# Designing a minibinder against a transposase DDE domain

The target is a sequence from an IS204/IS1001/IS1096/IS1165 transposase DDE domain-containing protein of Ferrimicrobium acidiphilum. Its site is a mostly helical surface, rich in acidic side chains, with some nonpolar and basic residues among them.

Target sequence: MADPFHLIKIANTRLDETRRRVQQNILGHRGRGGDPLYRIRRLLNMAKEKLTEGANDKLTRFLEAGDPDNEVATSWRAKESLRELYTYRDPDLARDHLDALISDFTDNQRPPEVQLLGRTLKSWHDEIPAQ

Starting minibinder, 71 residues: MSNLSDKQSIRLAFRLFPMFANGEVSPFPKEEQKILLEILKELYEKRKDKFGSMEWMLDEGIAKAEKKVAQ

This is the structural model for those sequences.
Amino acid sequence: MADPFHLIKIANTRLDETRRRVQQNILGHRGRGGDPLYRIRRLLNMAKEKLTEGANDKLTRFLEAGDPDNEVATSWRAKESLRELYTYRDPDLARDHLDALISDFTDNQRPPEVQLLGRTLKSWHDEIPAQ
Amino acid sequence: MSNLSDKQSIRLAFRLFPMFANGEVSPFPKEEQKILLEILKELYEKRKDKFGSMEWMLDEGIAKAEKKVAQ
């Protein structure tokens, strides 16, 4: 069974991969200096509730500047949605939440890194022993 | 629906959402798809603030479902 720390680490890895891919696309059409996505790389991996107001403003502005198709923003929201799953005390709500996440993340229109995260969640769901 | 608790409504929305996201409503007559979509929208929109970090997913998924049902 996957523990929360492991799954969140995987989600942050997928998020970093999304950022790097989008960043590389932007660099191919723009100069290297001042890449807004690189400047927020650490903020993206932080838990939402630990962001100061100033950090959250920076995250928002730099996503607007560097993430025109909202791919990094989507991957960040996917990670945060997965983190919220682990706050539920009701196992039935948690299961319904997880099923919804898997269905959304594996949608063909989601960033490929989010789709991979969705497939990872699905495989862990399928491997959980009946208790 | 007026007698469902917020928790019951959220759970039902999370069970109904995958039917649209996975294309499981596609075999239903369009009128039934519209009814199911209106149910999902009512469960979600009346308590939107209670969906936490899932709000973005529901917003986008419902918008996508509206386009598909209108076809």

All structures and binding effects here are computed predictions, not experimental measurements. Each step makes one or more substitutions in the reference, the best binder design so far.

## 1. S53A

Q: Is the S53A variant worth pursuing for binding?

A: Yes, it is predicted to bind far better. In a binder loop, S53 hydrogen-bonds through its backbone to target S81 and E84, and through its side chain to E84. Alanine keeps the backbone bonds and rests its methyl group against E84. The hydroxyl seems dispensable, perhaps because a small nonpolar group is easier to bury here. S53A joins the reference.

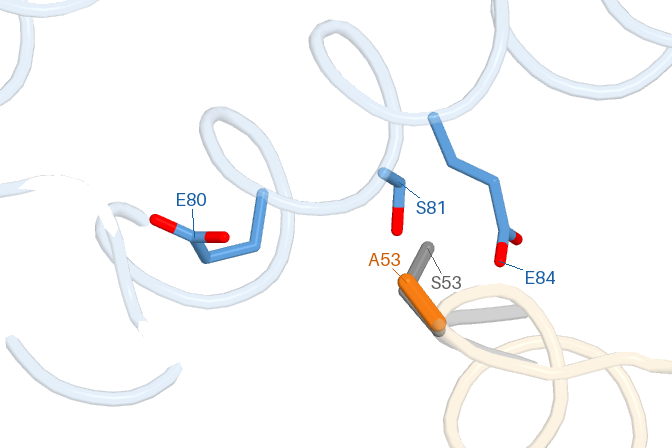
S53A beside target E80, S81 and E84, with the old side chain gray, the new one orange and target residues blue. Here and below, any dashes link polar atoms that lie close in one sampled model; the text counts only contacts that most of the models share.

## 2. F17W/N22S

Q: Does F17W/N22S do anything to binding at all?

A: Yes, it greatly weakens predicted binding. In binder helix 1, F17 lies against target A100 and D104, whereas tryptophan meets only A100. Serine gives up N22's hydrogen bond to target S103 and just grazes D107. Binder K64 also loses its salt bridge to D107. The bulkier ring may shift the fit, but either substitution could be responsible.

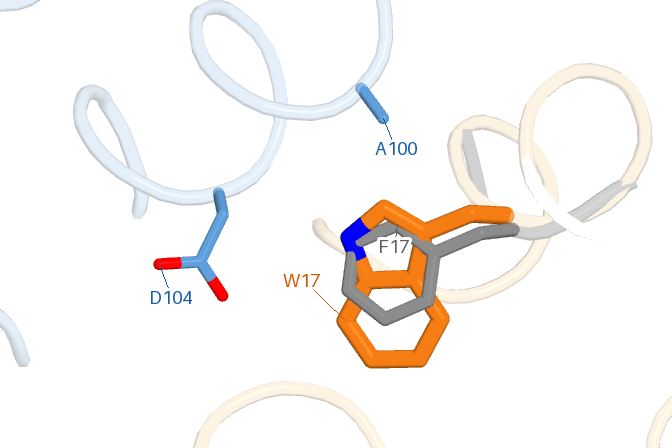
F17W with target A100 and D104.

## 3. R11Y/K64D

Q: Is the R11Y/K64D variant expected to keep, gain or lose binding?

A: It is likely to lose a great deal. In the reference, R11 of helix 1 forms salt bridges with target D92 and D96, while K64 of helix 3 pairs with target D107 and hydrogen-bonds to Q109. The variant cannot be placed reliably, so its contacts are unknown. Removing both positive charges and adding a negative one plausibly suits this acidic surface poorly.

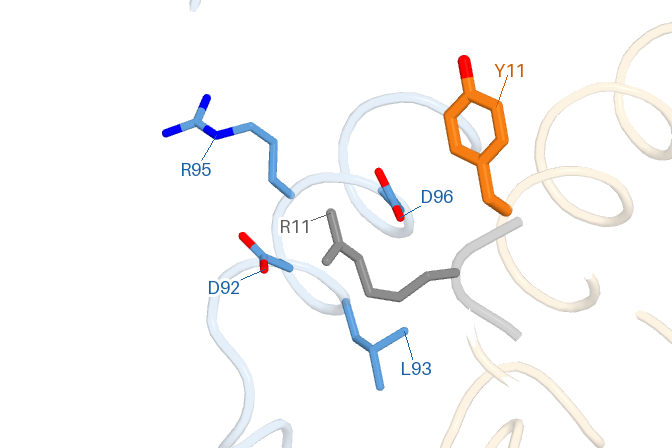
R11Y with target D92, L93, R95 and D96.

## 4. E60L/K64Y

Q: Which binds the target more strongly, E60L/K64Y or the reference?

A: The reference, by a wide predicted margin. These helix 3 substitutions remove the charges that pair E60 with target R110 and K64 with target D107. No dependable bound arrangement emerges for the variant. Neither leucine nor tyrosine can form a salt bridge, which may explain the loss.

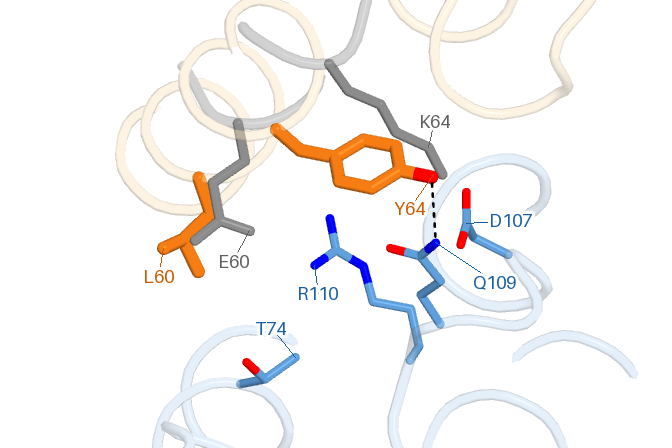
E60L and K64Y with target T74, D107, Q109 and R110.

## 5. W56Q/E60Y

Q: Following W56Q/E60Y, how does the binder compare with the reference?

A: Its modelled binding is far worse. W56 in helix 3 nestles against target T74, R77 and R110 and hydrogen-bonds to S81, but glutamine retains only the R77 contact. Y60 touches R110 and hydrogen-bonds to Q109 in place of the salt bridge. That apparently falls short of replacing both a broad ring and a charge pair.

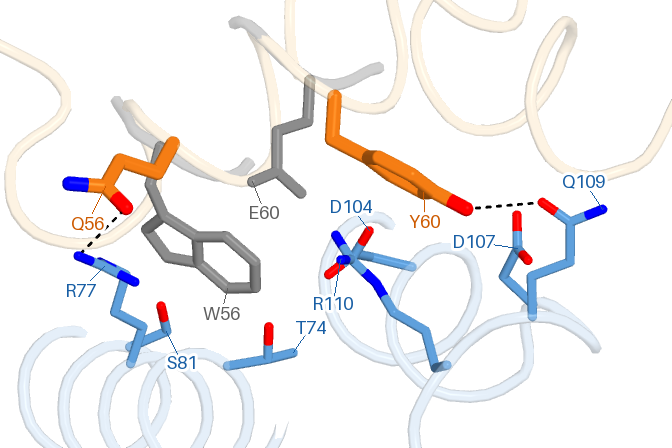
W56Q and E60Y with target residues including T74, R77, S81, Q109 and R110.

## 6. G52E/E60Q

Q: Were the binder to carry G52E/E60Q, how would it fare?

A: Likely far worse than the reference. Binder loop residue G52 only brushes target E84, and glutamate there could bring like charges together. Glutamine at 60 keeps roughly the original shape but lacks the charge that attracts target R110. The variant's placement is too uncertain to confirm either explanation.

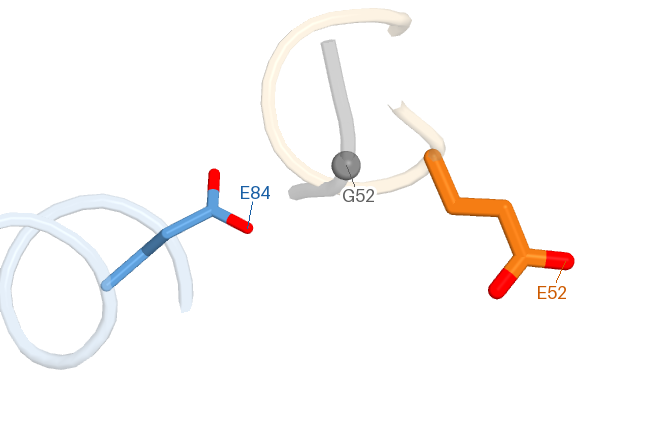
G52E near target E84, with the variant laid onto the earlier design's pose.

## 7. G52K

Q: Is G52K worth pursuing for binding?

A: No, it is predicted to bind far worse. Lysine leans on target E84 without forming a salt bridge, and helix 1 contacts rearrange around target L93 and D96. Since variants with either charge at 52 fare badly, the loop may need glycine's small size or backbone freedom.

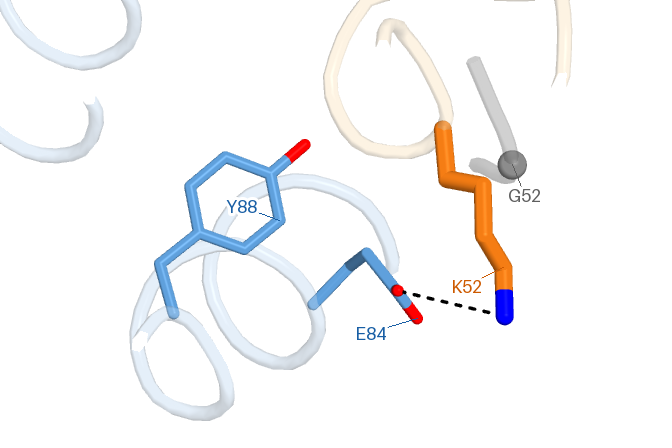
G52K with target E84 and Y88.

## 8. A21R/P27K

Q: Does A21R/P27K do anything to binding?

A: Yes, it strengthens predicted binding. A21 in helix 1 touches only target S103. Arginine keeps that contact and reaches D104 and D107 to form salt bridges, though it also nears the positive target R110 and binder N22 loses its hydrogen bond to S103. Loop position 27 has no lasting target contact before or after. The new charge pairs are a plausible cause, but A21R is not tested alone. Both substitutions join S53A in the reference.

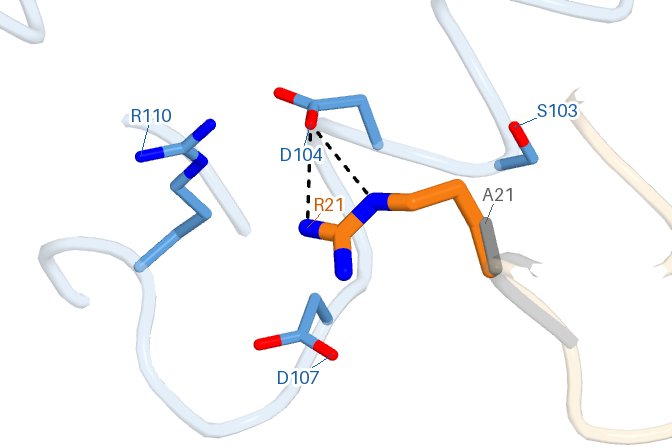
A21R with target S103, D104, D107 and R110.

## 9. E60L

Q: Should E60L be expected to keep, gain or lose binding?

A: It is likely to lose heavily. The salt bridge from helix 3 to target R110 disappears, and leucine scarcely reaches that arginine. This step isolates position 60 and suggests that its negative charge matters, consistent with the earlier paired substitutions there.

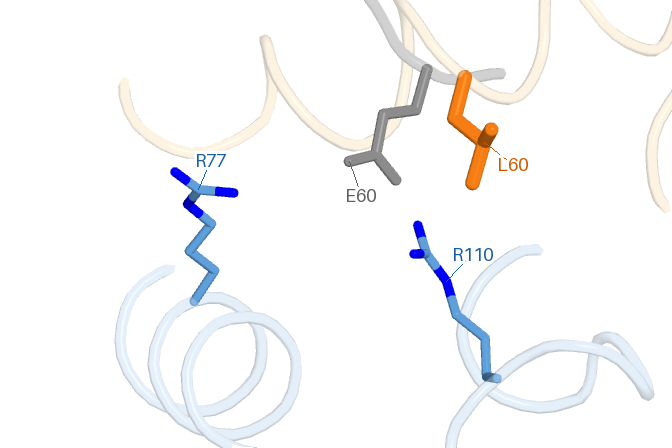
E60L with target R77 and R110.

## 10. K7P/R21V

Q: Ranked against the reference, is K7P/R21V the stronger or weaker binder?

A: The reference is predicted to be much stronger. K7 pairs with target D90, while proline makes no sustained contact and may disturb helix 1. Valine at 21 still touches target S103 but forfeits the salt bridges to D104 and D107. Losses at both ends of the helix may contribute.

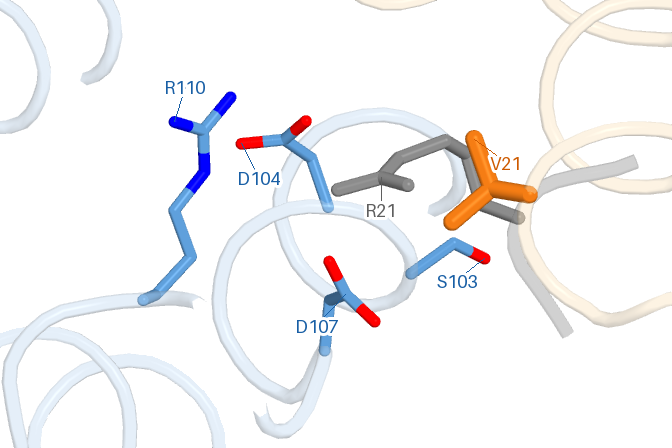
R21V with target S103, D104, D107 and R110.

## 11. S2E

Q: After S2E, how does binding compare with the reference?

A: It is computed to be comparable. Position 2 sits in the binder's N-terminal loop, where neither serine nor glutamate engages the target consistently. The added charge is probably too remote to matter, and it is not carried forward.

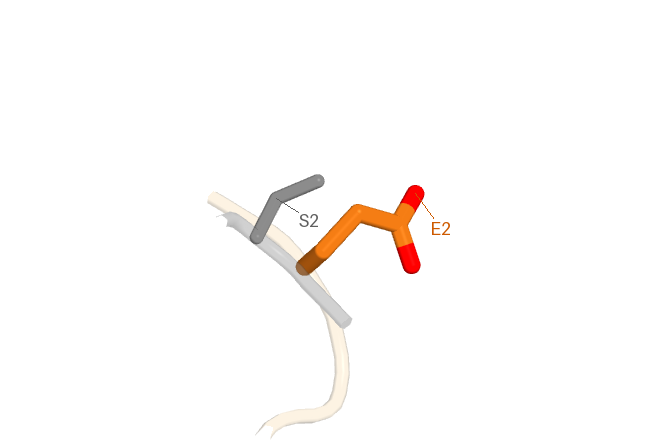
S2E, with no target residue close enough to be drawn.

## 12. F14M

Q: How would a binder carrying F14M fare against the target?

A: Likely on par with the reference. F14 in helix 1 sits against target L93, D96, H97 and A100. Methionine keeps all but L93, while binder M54 gains contact with target S81, L85 and Y88. A flexible nonpolar chain seems an adequate stand-in for the ring, but the reference retains F14.

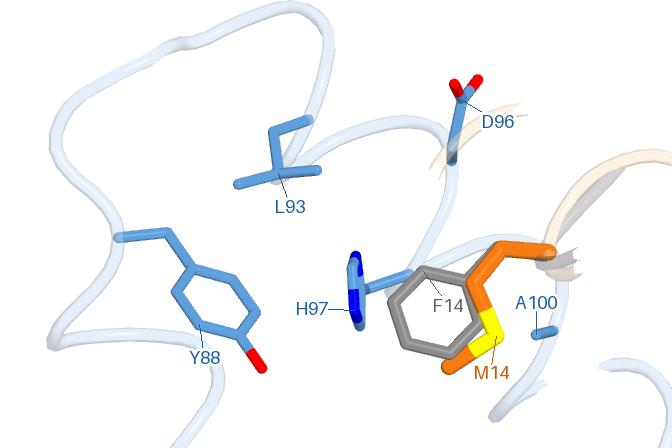
F14M with target Y88, L93, D96, H97 and A100.

## 13. K50F/E60D

Q: Is the K50F/E60D variant worth pursuing?

A: No, its predicted binding is worse. K50 in helix 2 has no regular target partner, whereas phenylalanine meets target Y88. D60 preserves the salt bridge to target R110 but lies near the like-charged D104. Binder F14 and F17 lose contact with target L93 and A100, respectively. Repulsion or a shifted helix 1 could contribute, and neither substitution is isolated.

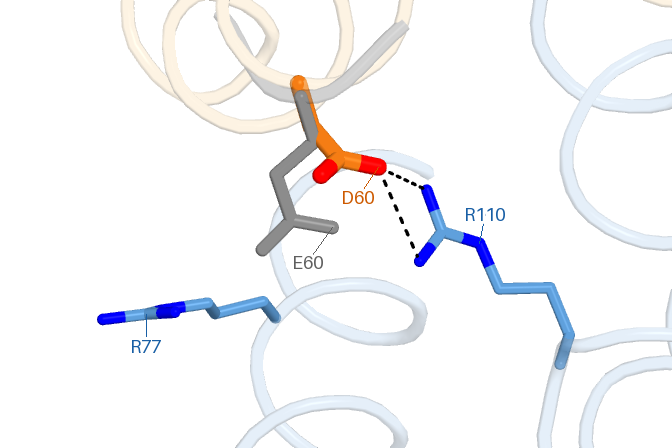
E60D with target R77 and R110.

## 14. F51V/A53E

Q: Does F51V/A53E affect binding at all?

A: Yes, it weakens modelled binding. Position 51, at the end of helix 2, only skims the target with either side chain. E53 keeps the backbone hydrogen bonds and gains a salt bridge to target K48, but brings its charge close to target E84. That repulsion, or lost support from F51 within the binder, may outweigh the new pairing.

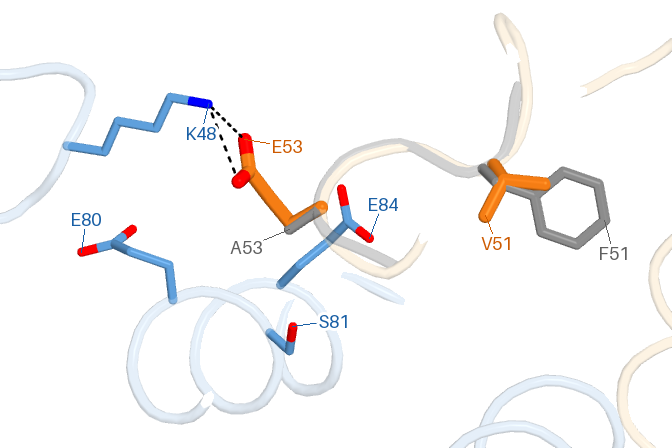
F51V and A53E with target K48, E80, S81 and E84.

## 15. F14L/E60D

Q: Is F14L/E60D expected to keep, gain or lose binding?

A: It is likely to keep it. Leucine stays against target D96 and H97 while letting go of L93 and A100. D60 again pairs with target R110 near D104. The shorter acid thus seems tolerable, which hints that K50F contributes to the loss in step 13. The reference is unchanged.

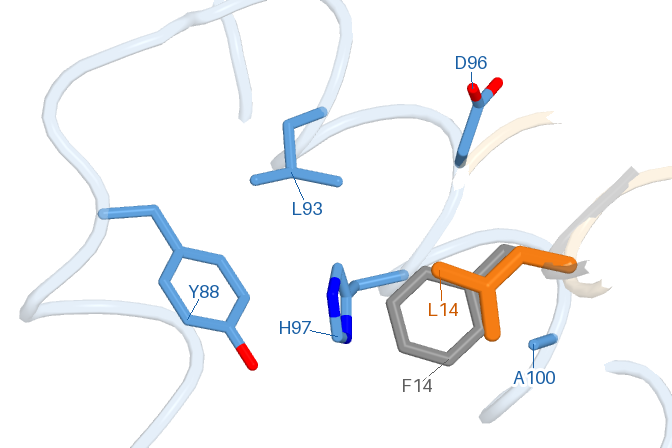
F14L with target Y88, L93, D96, H97 and A100.

## 16. R21Q/A53H

Q: Which binds more strongly, R21Q/A53H or the reference?

A: The reference is predicted to bind more strongly. Glutamine at 21 touches target S103 but loses the salt bridges to D104 and D107. Histidine at 53 keeps the backbone bonds, with its ring against target K48, E80 and S81. Lost charge, added bulk in the loop or both could be the cause.

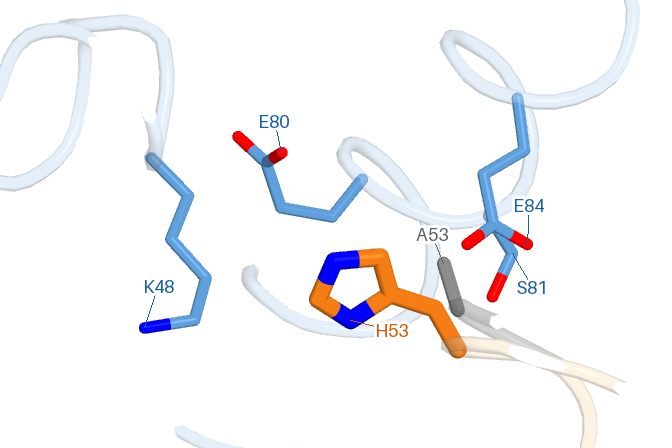
A53H with target K48, E80, S81 and E84.

## What does this target want from a binder?

The best design overall carries A21R/P27K/S53A. It is predicted to bind far better than the start, and its interface is modelled with confidence.

Final sequence: MSNLSDKQSIRLAFRLFPMFRNGEVSKFPKEEQKILLEILKELYEKRKDKFGAMEWMLDEGIAKAEKKVAQ

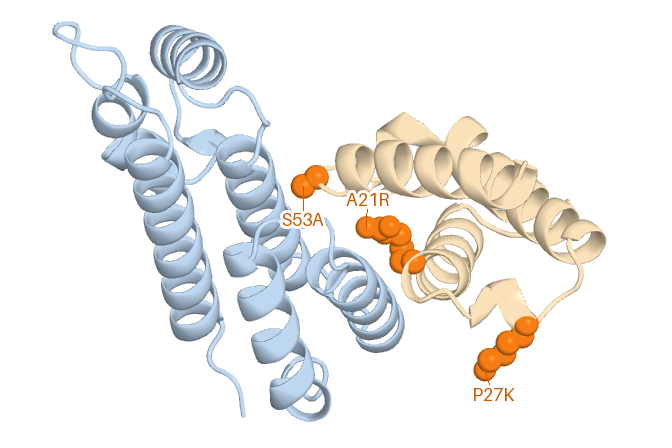
The whole final complex, with the target pale blue, the binder pale orange and side chains that differ from the start as orange spheres.

The predictions favor positive side chains along binder helix 1 facing the target's acids: K7 at D90, R11 at D92 and D96, and R21 at D104 and D107. The evidence for each comes from paired substitutions. In helix 3 they favor an acid at 60 opposite target R110, either glutamate or, in one combination, aspartate.

Between these charges, the favored design has nonpolar F14, F17, M54 and M57 covering the target around H97, A100 and L101, and W56 lying against target T74, R77 and R110. Position 14 accepts methionine or leucine too. The loop before helix 3 does best with small residues, glycine at 52 and alanine at 53, whose backbone bonds to target S81 and E84.

The predictions argue against neutralizing position 60, stripping positive charge from helix 1, or putting large or charged side chains at 52 and 53. Paired substitutions also counsel caution about enlarging F17 or shrinking W56.